# Antibody Maturation Against TnpB, One Substitution at a Time

The target is the IS66 family insertion sequence element accessory protein TnpB, from Alphaproteobacteria.

Target sequence: MLMPSQGVRILVATRPVDFRKGHDGLASMVQSALAQDPFTGTVFVFRAKRADRMKILFWDGSGLVMTYKRLEKNSFIWPAIRDGVITLNSPQFEALFAGLDWRRVRSLEPRRPAAAE

Starting antibody, heavy and light variable domains, each numbered sequentially from its first residue: VH: QVQLQETGGGLVQPGASMKLSCKASGFTFTGYTLYWVRQRPGQGLEWVAWINLMDGDDDYNDKVKGRATITRDTSSNTAYLQMSSLTSEDTAVYYCARMNSALDYWGQGTTVTVSS VL: DIVLTQTPLTLPVSPGQRATISCRASQSLLYLNINLLQWYQQKPGQPPKLLVYWANKLQSGVPARFSGSGSGTDFTLTIHPVEPEDFATYFCQQDYTLSDTFGGGTKLEIK

Backbone model:
């Protein structure tokens, strides 16, 4: 499952996380440092100090899933480093994951519907 | 059960090389970082190196940089520490340990003695 | 490198009493609301055993008589009551940086 389901929260930890931490260590960090529940199906996205790598952590109903991605070239376009998390919608996450500029994804004001005519 | 088992210690001559092994079982190997930590006789603990078992990213204590290499073989769930140009200051018990939230599982250690 | 200074070097106590071991870091170990400071016990001829992680979290299987406290640069491991099996050497450790360091150790001895 590369992309999260519709309606699932996607939270990006904006402060770099130590990627030396193991599966349960990252889950404990979600609870202790981010004050979030890692067992709700919420998708947690982490960056390291190096911006070219990403870890994704989520509970799938039967187990804790951790996915790792490193870009061969370039770096991910991360949010500004702050304490806590930011929420992305699914298209924004897809852009971030692909190494694209998620800040430009469909945040523009919608066009007026033509159906009013 | 999580288990870590070191082998490869023994008596070595000054200037020689050594290669230590840490065989892991009971956990998903690539989900963790593995450490080598040593303890000289009658002394405290000293970090030697770590390796992220997923991607091979590694780092070394300055005291061993240039003469130590940490590697892993994901097909055999084994990590290795190779050191060259050994001196009597490298005489120690060498432990491997798994990083999770902290170093939560340790092997029994293997002793390296560099004769002077 | 972050220097961890443990005091005392040797702590004589009687079984049943309280033991308090200190660790001071040369810089803050606080990452968000987590202090990246661990405590390990080591008995002669054995590997270290994790007792406490992130300053105050007790590792699974460790008796409740062990507790950790402190924040920033000053940390304490408390054993109350001390049992005969607790006479050992105790080390603090930090992984705040990628270059991990350990304290020099505190030997808990029977008084």
């Amino acid at each position: 499952m590369l992309m999260p389901s519709q309606g699932v929260r996607i939270l990006v930890a904006t402060r770099p996380v130590d990627f030396r931490k193991g599966h349960d260590g990252l889950a404990s960090m979600v609870q202790s440092a981010l004050a979030q529940d890692p067992f709700t199906g919420t998708v947690f996205v982490f960056r390291a100090k190096r911006a070219d790598r990403m870890k994704i952590l989520f509970w799938d109903g039967s187990g804790l899933v951790m996915t790792y991605k490193r870009l061969e070239k370039n770096s991910f376009i991360w949010p500004a480093i702050r304490d806590g998390v930011i929420t992305l919608n699914s298209p924004q996450f897809e852009a971030l994951f692909a190494g694209l500029d998620w800040r430009r994804v469909r945040s523009l004001e919608p066009r007026r519907p033509a159906a009013a005519e | 059960q999580v288990q870590l088992q070191e082998t490869g210690g023994g008596l070595v001559q000054p200037g020689a090389s050594m290669k230590l092994s840490c065989k892991a079982s009971g956990f998903t190997f690539t989900g963790y970082t593995l450490y080598w930590v040593r303890q000289r006789p009658g002394q405290g603990l000293e970090w030697v190196a770590w390796i992220n078992l997923m991607d091979g990213d590694d780092d070394y204590n300055d005291k061993v940089k240039g003469r130590a290499t940490i590697t892993r073989d994901t097909s055999s769930n084994t990590a290795y520490l190779q050191m060259s140009s050994l001196t009597s200051e490298d005489t120690a018990v060498y432990y491997c340990a798994r990083m999770n939230s902290a170093l939560d599982y340790w092997g029994q250690g293997t002793t390296v003695t560099v004769s002077s | 490198d972050i220097v961890l200074t443990q005091t005392p070097l040797t702590l004589p106590v009687s079984p049943g009493q309280r033991a308090t071991i200190s660790c001071r870091a040369s810089q803050s170990l606080l990452y968000l609301n987590i202090n990246l400071l661990q405590w390990y016990q080591q008995k002669p001829g054995q590997p270290p055993k994790l007792l406490v992680y992130w300053a105050n979290k007790l590792q699974s299987g460790v008796p409740a008589r062990f507790s950790g406290s402190g924040s920033g640069t000053d940390f304490t491991l408390t054993i109350h009551p001390v049992e005969p099996e607790d006479f050992a050497t105790y080390f603090c450790q930090q992984d705040y940086t990628l270059s991990d360091t350990f304290g020099g150790g505190t030997k808990l001895e029977i008084k």

Every structure and every outcome below is computed, not measured: each is a model's estimate of binding.

## Trial 1: heavy glycine 31 to alanine, light asparagine 33 to aspartate

The variant carrying heavy glycine 31 to alanine and light asparagine 33 to aspartate is predicted to lose affinity for the target, so the template is unchanged. In the template, heavy Gly31, in CDR-H1, only grazes target Lys21, Gly22, His23 and Met66, and Ala31 does no more. Light Asn33, in CDR-L1, hydrogen-bonds through its side chain to the backbone of target Ser32 and packs against Ala33. Asp33 keeps no steady contact with the target. The lost polar contact may explain the drop, but the two substitutions are not separated here.

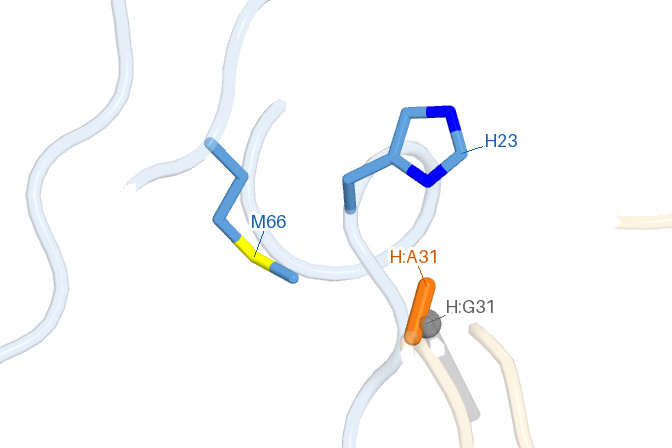
Heavy glycine 31 to alanine, with the old side chain in gray, the new one in orange and target residues His23 and Met66 in blue. Here and below, any dashes link polar atoms that lie close in one sampled model; the description keeps to bonds found in a majority of the models.

## Trial 2: light tyrosine 31 to leucine, light aspartate 100 to threonine

It is light tyrosine 31 to leucine, together with light aspartate 100 to threonine, whose consequences are reported here: predicted binding worsens greatly, and neither change is kept. Tyr31, in CDR-L1, packs on target Arg15 and Met29 and hydrogen-bonds to the backbone of Pro16. Asp100, in CDR-L3, forms a salt bridge with target Arg20. The model cannot place the altered antibody reliably, so its new contacts are unknown. Threonine has no charge with which to pair with Arg20, which may contribute, though the pair leaves each share of the loss open.

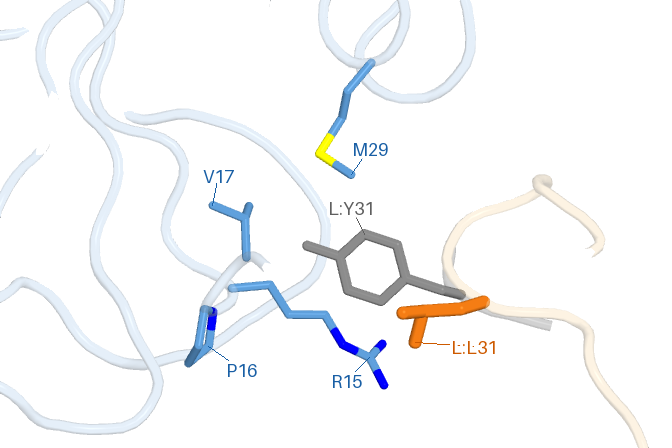
Light tyrosine 31 to leucine, shown with target residues Arg15, Pro16, Val17 and Met29.

## Trial 3: heavy glycine 31 to valine

Bottom line on heavy glycine 31 to valine: predicted binding is about the same, and the template keeps its glycine. Val31 does what Gly31 cannot, packing a side chain on target His23 and Met66. Elsewhere, light Ile34 loses its packing on target Met29. One contact gained against one lost may be why the prediction barely moves.

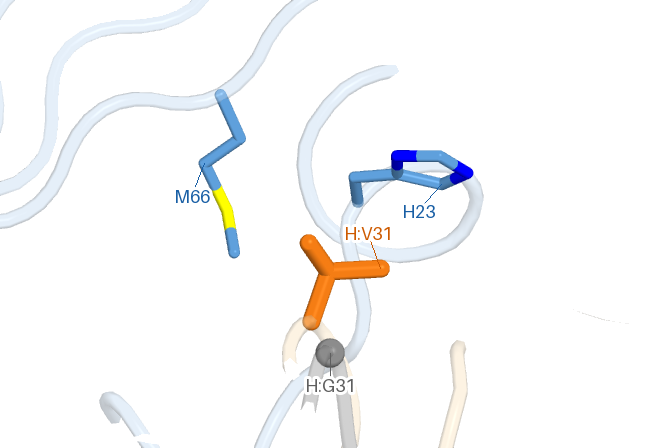
Heavy glycine 31 to valine, beside target residues His23 and Met66.

## Trial 4: light tyrosine 31 to tryptophan

Once light tyrosine 31 becomes tryptophan, the antibody is predicted to be neither a tighter nor a weaker binder, and the template stays put. Tyr31 packs on target Arg15 and Met29 and bonds to the Pro16 backbone. Trp31 gives up that hydrogen bond and the Arg15 contact, but still packs on Met29 and adds Val17. A broad aromatic surface against these nonpolar side chains plausibly makes up for the missing bond.

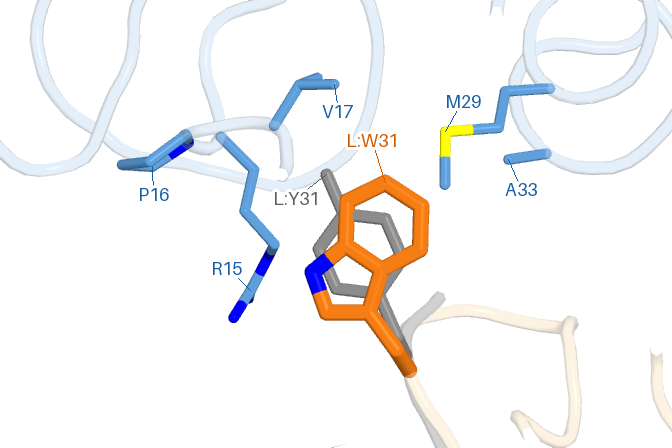
Light tyrosine 31 to tryptophan, with target residues Arg15, Pro16, Val17, Met29 and Ala33.

## Trial 5: light aspartate 95 to proline

Here is what light aspartate 95 to proline does to this antibody: it lowers predicted affinity, and the template retains aspartate. Asp95, in CDR-L3, forms a salt bridge with target Lys21, despite sitting near the like-charged Asp18, and its backbone hydrogen-bonds to Arg20. Pro95 keeps the backbone bond but has no charge to offer Lys21. The heavy chain also suffers: Met99 no longer packs on Lys21, and the backbone bonds from Asn100 to Gly22 and from Ser101 to Lys21 disappear. Losing the charge pairing is a likely part of the cost.

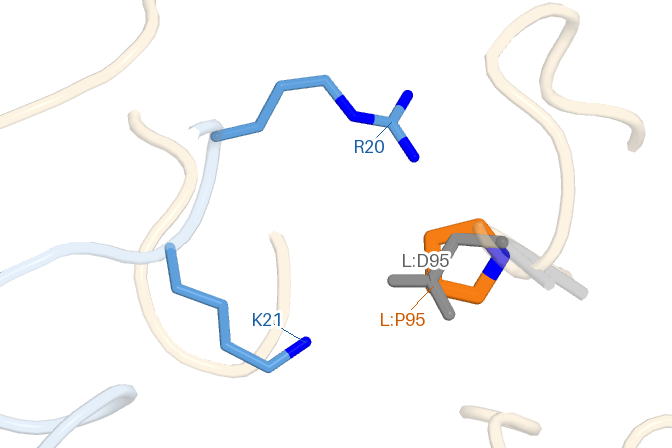
Light aspartate 95 to proline, next to target residues Arg20 and Lys21.

## Trial 6: heavy serine 101 to glycine, light isoleucine 34 to proline

The variant with heavy serine 101 to glycine and light isoleucine 34 to proline is predicted to lose a great deal of affinity, and the template does not take it up. Heavy Ser101, in CDR-H3, hydrogen-bonds through its backbone to target Lys21. Light Ile34, in CDR-L1, packs on target Met29, Ser32 and Ala33. The new complex has no dependable modelled arrangement, so there are no new contacts to compare. Glycine and proline both alter how freely a loop can bend, which may matter here, but the blame cannot be divided.

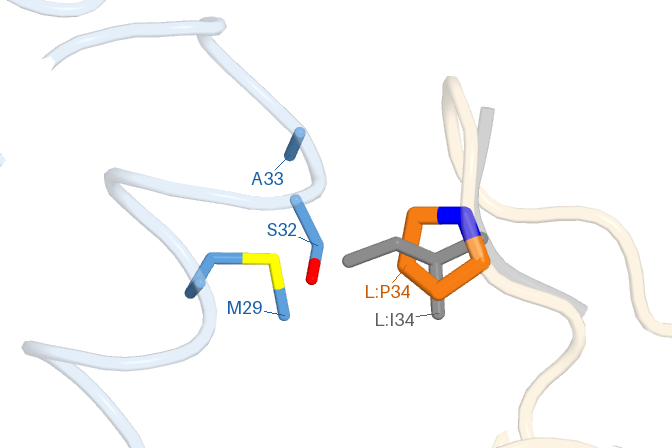
Light isoleucine 34 to proline, facing target residues Met29, Ser32 and Ala33.

## Trial 7: heavy asparagine 100 to lysine, light leucine 32 to lysine

It is heavy asparagine 100 to lysine, made with light leucine 32 to lysine, whose effect is reported here: predicted binding falls sharply, and both positions keep their template residues. Asn100, in CDR-H3, shares a backbone-to-backbone hydrogen bond with target Gly22, while its side chain bonds to the backbone of Asp24 and Gly25. Light Leu32, in CDR-L1, packs on target Arg15, Ala33 and Asp83. Again the model finds no trustworthy placement. A lysine at light 32 would bring positive charge towards Arg15, a possible penalty, but the trial does not isolate it.

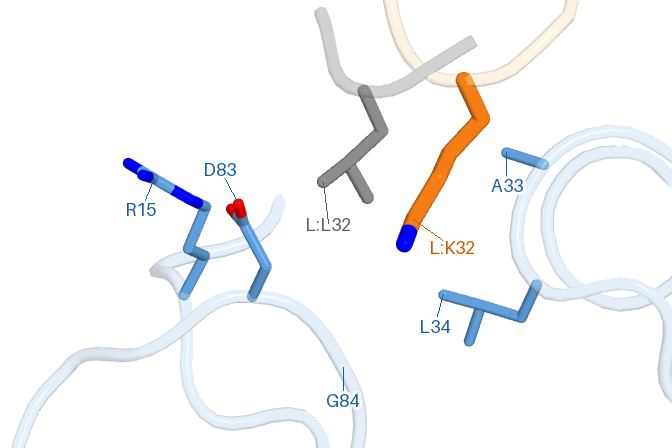
Light leucine 32 to lysine, near target residues Arg15, Ala33, Leu34, Asp83 and Gly84.

## Trial 8: light leucine 32 to proline

Bottom line on light leucine 32 to proline: predicted binding is essentially unaffected, and the template goes on with leucine. Pro32 still packs on target Arg15 but loses Ala33 and Asp83. Its neighbor Tyr31 also stops packing on Arg15 and Met29, while the Asn33 side chain trades its bond to the Ser32 backbone for one to the Ala33 backbone. These losses would suggest weaker binding, so the contacts do not fully explain the steady prediction.

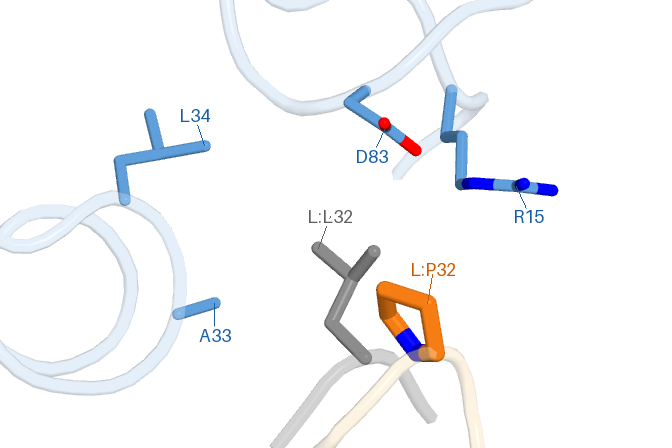
Light leucine 32 to proline, with target residues Arg15, Ala33, Leu34 and Asp83.

## Trial 9: heavy serine 101 to alanine, light leucine 98 to proline

Once heavy serine 101 becomes alanine and light leucine 98 becomes proline, the antibody is predicted to be a tighter binder, and both substitutions enter the template. Ala101 keeps the backbone hydrogen bond to target Lys21, which never depended on the serine side chain. Light Leu98, in CDR-L3, packs on target Arg20, whereas Pro98 only brushes it. No new contact accounts for the gain, and the pair does not show which change brings it.

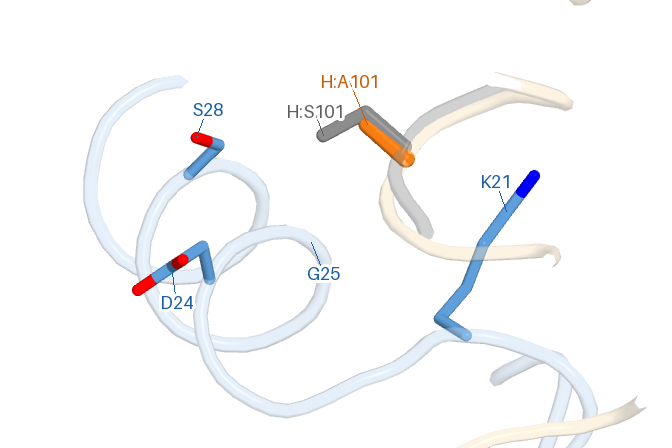
Heavy serine 101 to alanine, with target residues Lys21, Asp24, Gly25 and Ser28.

## Trial 10: heavy asparagine 100 to aspartate

Here is what heavy asparagine 100 to aspartate does to this antibody: it raises predicted affinity, and Asp100 joins the template. The backbone bond with target Gly22 remains. The Asn100 side chain bonds to the backbone of Asp24 and Gly25; that of Asp100 reaches these and also the backbone of Gly22 and His23. The new negative charge does sit close to target Asp24, an unfavorable pairing. The wider set of hydrogen bonds probably outweighs it.

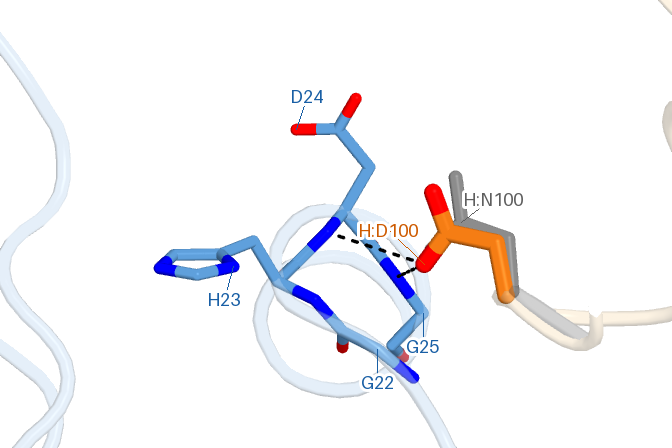
Heavy asparagine 100 to aspartate, among target residues Gly22, His23, Asp24 and Gly25.

## Trial 11: light proline 98 to glutamine

The light proline 98 to glutamine variant's predicted affinity for the target is maintained, and the template keeps proline. Like Pro98, Gln98 makes only slight contact with target Arg20. Nearby, light Tyr31 gains packing on Arg15. With so little touching the target at position 98 in either version, a small effect is unsurprising.

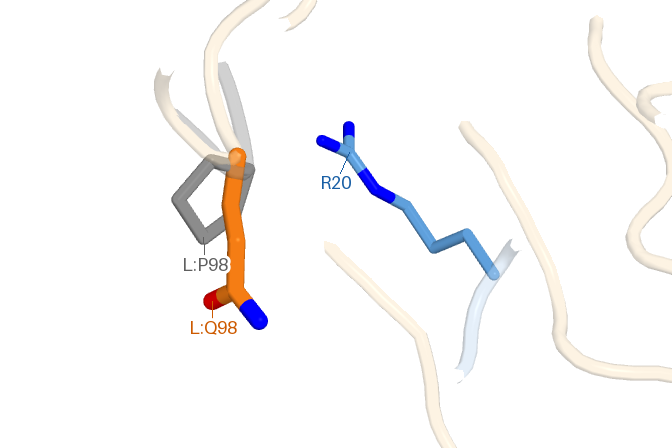
Light proline 98 to glutamine, beside target residue Arg20.

## Trial 12: light tyrosine 31 to leucine

It is light tyrosine 31 to leucine, now on its own, whose consequences are reported here: predicted binding worsens, and tyrosine stays in the template. In the current template, Tyr31 bonds to the Pro16 backbone and packs on target Pro16 and Met29. Leu31 holds no steady contact with the target. Heavy Asp57, in CDR-H2, also loses a salt bridge with target Arg50. Leucine is nonpolar but lacks an aromatic ring, which may be why it fails to hold this patch.

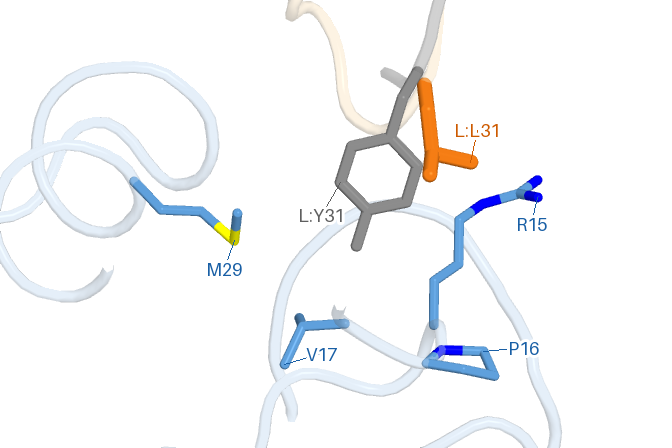
Light tyrosine 31 to leucine in the updated template, with target residues Arg15, Pro16, Val17 and Met29.

## Trial 13: light tyrosine 31 to tryptophan

Bottom line on light tyrosine 31 to tryptophan in this newer template: predicted binding is about level, and the substitution is not adopted. Trp31 exchanges the Pro16 contacts for packing on target Val17, and keeps Met29. The heavy Asp57 bridge to Arg50 is lost here too, yet the prediction holds. As in the earlier template, aromatic packing appears able to stand in for the hydrogen bond.

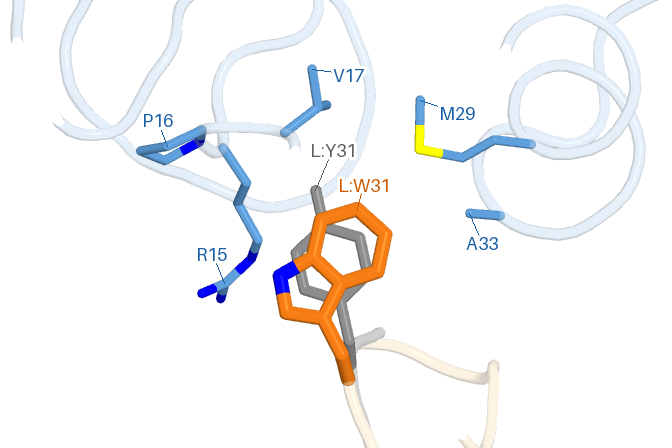
Light tyrosine 31 to tryptophan in the updated template, with target residues Arg15, Pro16, Val17, Met29 and Ala33.

## Trial 14: heavy glycine 31 to tyrosine

Once heavy glycine 31 becomes tyrosine, the antibody is predicted to be a tighter binder, and Tyr31 is carried forward. Where Gly31 merely skims the target, Tyr31 packs on His23 and Met66, and neighboring heavy Tyr32 now packs on His23 as well. Heavy Asp100 gives up its side-chain bond to the Gly22 backbone. The large aromatic surface likely more than covers that loss.

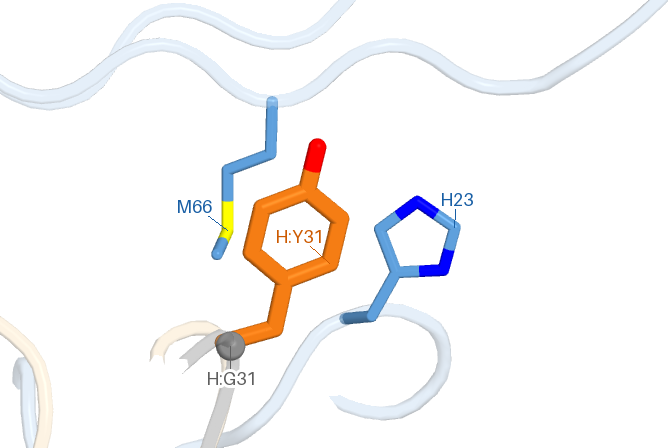
Heavy glycine 31 to tyrosine, against target residues His23 and Met66.

## Trial 15: heavy tyrosine 35 to tryptophan, heavy aspartate 100 to serine

Here is what heavy tyrosine 35 to tryptophan and heavy aspartate 100 to serine do together: they lower predicted affinity, and the template keeps Tyr35 and Asp100. Tyr35, in CDR-H1, hydrogen-bonds to target Arg20; Trp35 packs on it instead. Asp100 loses its whole network around Gly22 to Gly25, and Ser100 only skims Lys21 and Gly25. The modelled antibody also shifts on the target, rearranging the contacts of heavy Tyr31 and Tyr32. The lost hydrogen bonds are a reasonable suspect, but the two changes remain entangled.

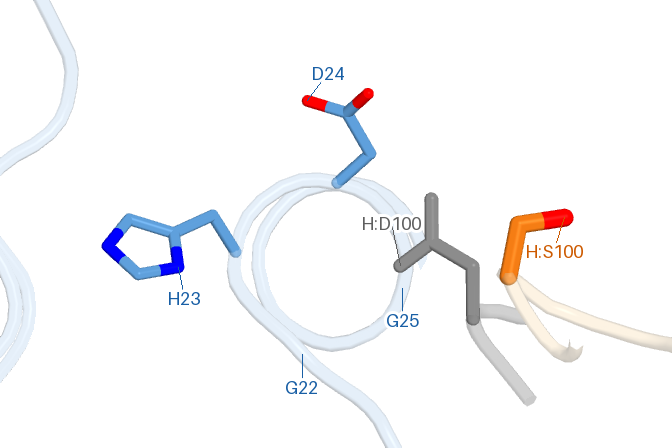
Heavy aspartate 100 to serine, with target residues Gly22, His23, Asp24 and Gly25.

## Trial 16: light tyrosine 96 to phenylalanine

The light tyrosine 96 to phenylalanine variant's predicted affinity is maintained, and the template is left alone. Tyr96, in CDR-L3, hardly meets target Arg20, and Phe96 has no steady contact at all. Heavy Tyr31 gains a backbone-to-backbone bond with His23, while heavy Asp57 loses its bridge to Arg50. The side chain at light 96 seems too marginal to the interface for its hydroxyl to matter much.

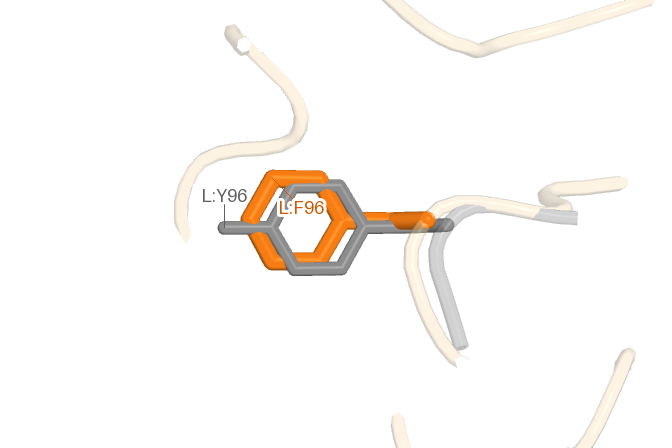
Light tyrosine 96 to phenylalanine, with no target residue close enough to be drawn.

## Trial 17: light threonine 97 to serine

It is light threonine 97 to serine whose consequences are reported here: predicted binding holds, and threonine remains. Thr97, in CDR-L3, hydrogen-bonds to target Arg20 through its backbone, and Ser97 does the same. Heavy Asp57 again loses Arg50. Since the key contact does not use the side chain, this small trim plausibly costs little.

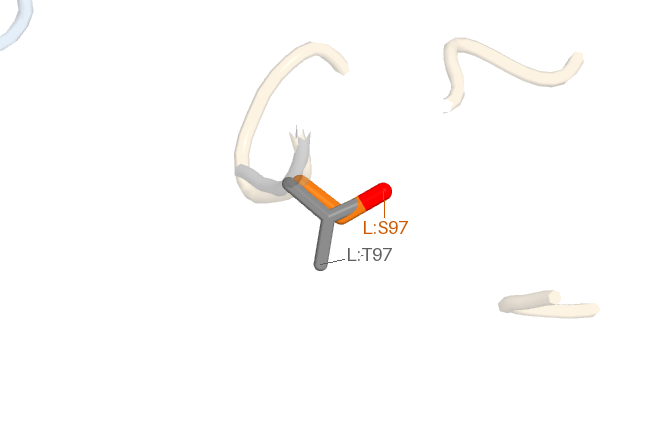
Light threonine 97 to serine, with no target residue close enough to be drawn.

## The final template

The best design combines heavy Tyr31, Asp100 and Ala101 with light Pro98, and is predicted to bind far better than the starting antibody.

Final antibody, heavy and light variable domains: VH: QVQLQETGGGLVQPGASMKLSCKASGFTFTYYTLYWVRQRPGQGLEWVAWINLMDGDDDYNDKVKGRATITRDTSSNTAYLQMSSLTSEDTAVYYCARMDAALDYWGQGTTVTVSS VL: DIVLTQTPLTLPVSPGQRATISCRASQSLLYLNINLLQWYQQKPGQPPKLLVYWANKLQSGVPARFSGSGSGTDFTLTIHPVEPEDFATYFCQQDYTPSDTFGGGTKLEIK

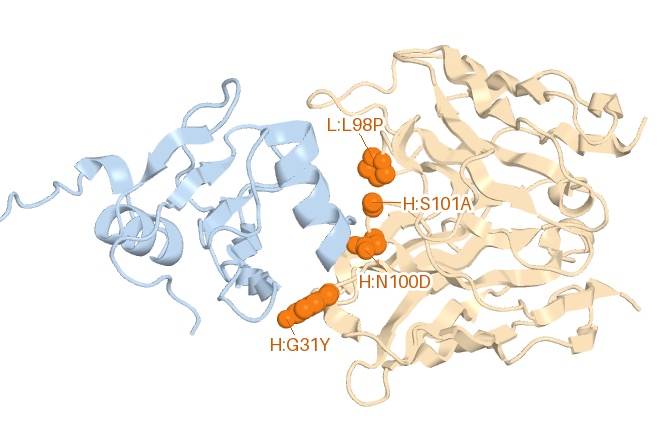
The whole final complex, with the target in pale blue, the antibody in pale orange and the side chains that differ from the start as orange spheres.

## What this target wants from a binder

The predictions favor an antibody that answers a positively charged surface with well-placed acids. Light Asp95 faces target Lys21, and replacing it with proline is predicted to hurt. Light Asp100 pairs with Arg20, and heavy Asp55 and Asp57 pair with Arg53; light Asp100 is tested only alongside another change, and the two heavy aspartates not at all. The extra bridge from Asp57 to Arg50 looks dispensable, since it vanishes in several variants whose predictions hold.

At heavy 100, the predictions favor a side chain that can hydrogen-bond to the target backbone from Gly22 to Gly25. Aspartate does better than asparagine; lysine and serine appear only in losing pairs, so the case against them is suggestive.

At heavy 31, a large aromatic suits His23 and Met66: tyrosine helps, while valine merely matches glycine. At light 31, tyrosine and tryptophan are about equal, and leucine is best avoided. Light Leu32, Ile34 and Trp54 supply nonpolar packing around Met29 and Ala33. Proline is tolerated at light 32, but lysine there, or proline at light 34, belongs to a pair predicted to be much worse.

Light 96, 97 and 98 tolerate the single changes tried, so they offer room for adjustment more than obvious gains in affinity.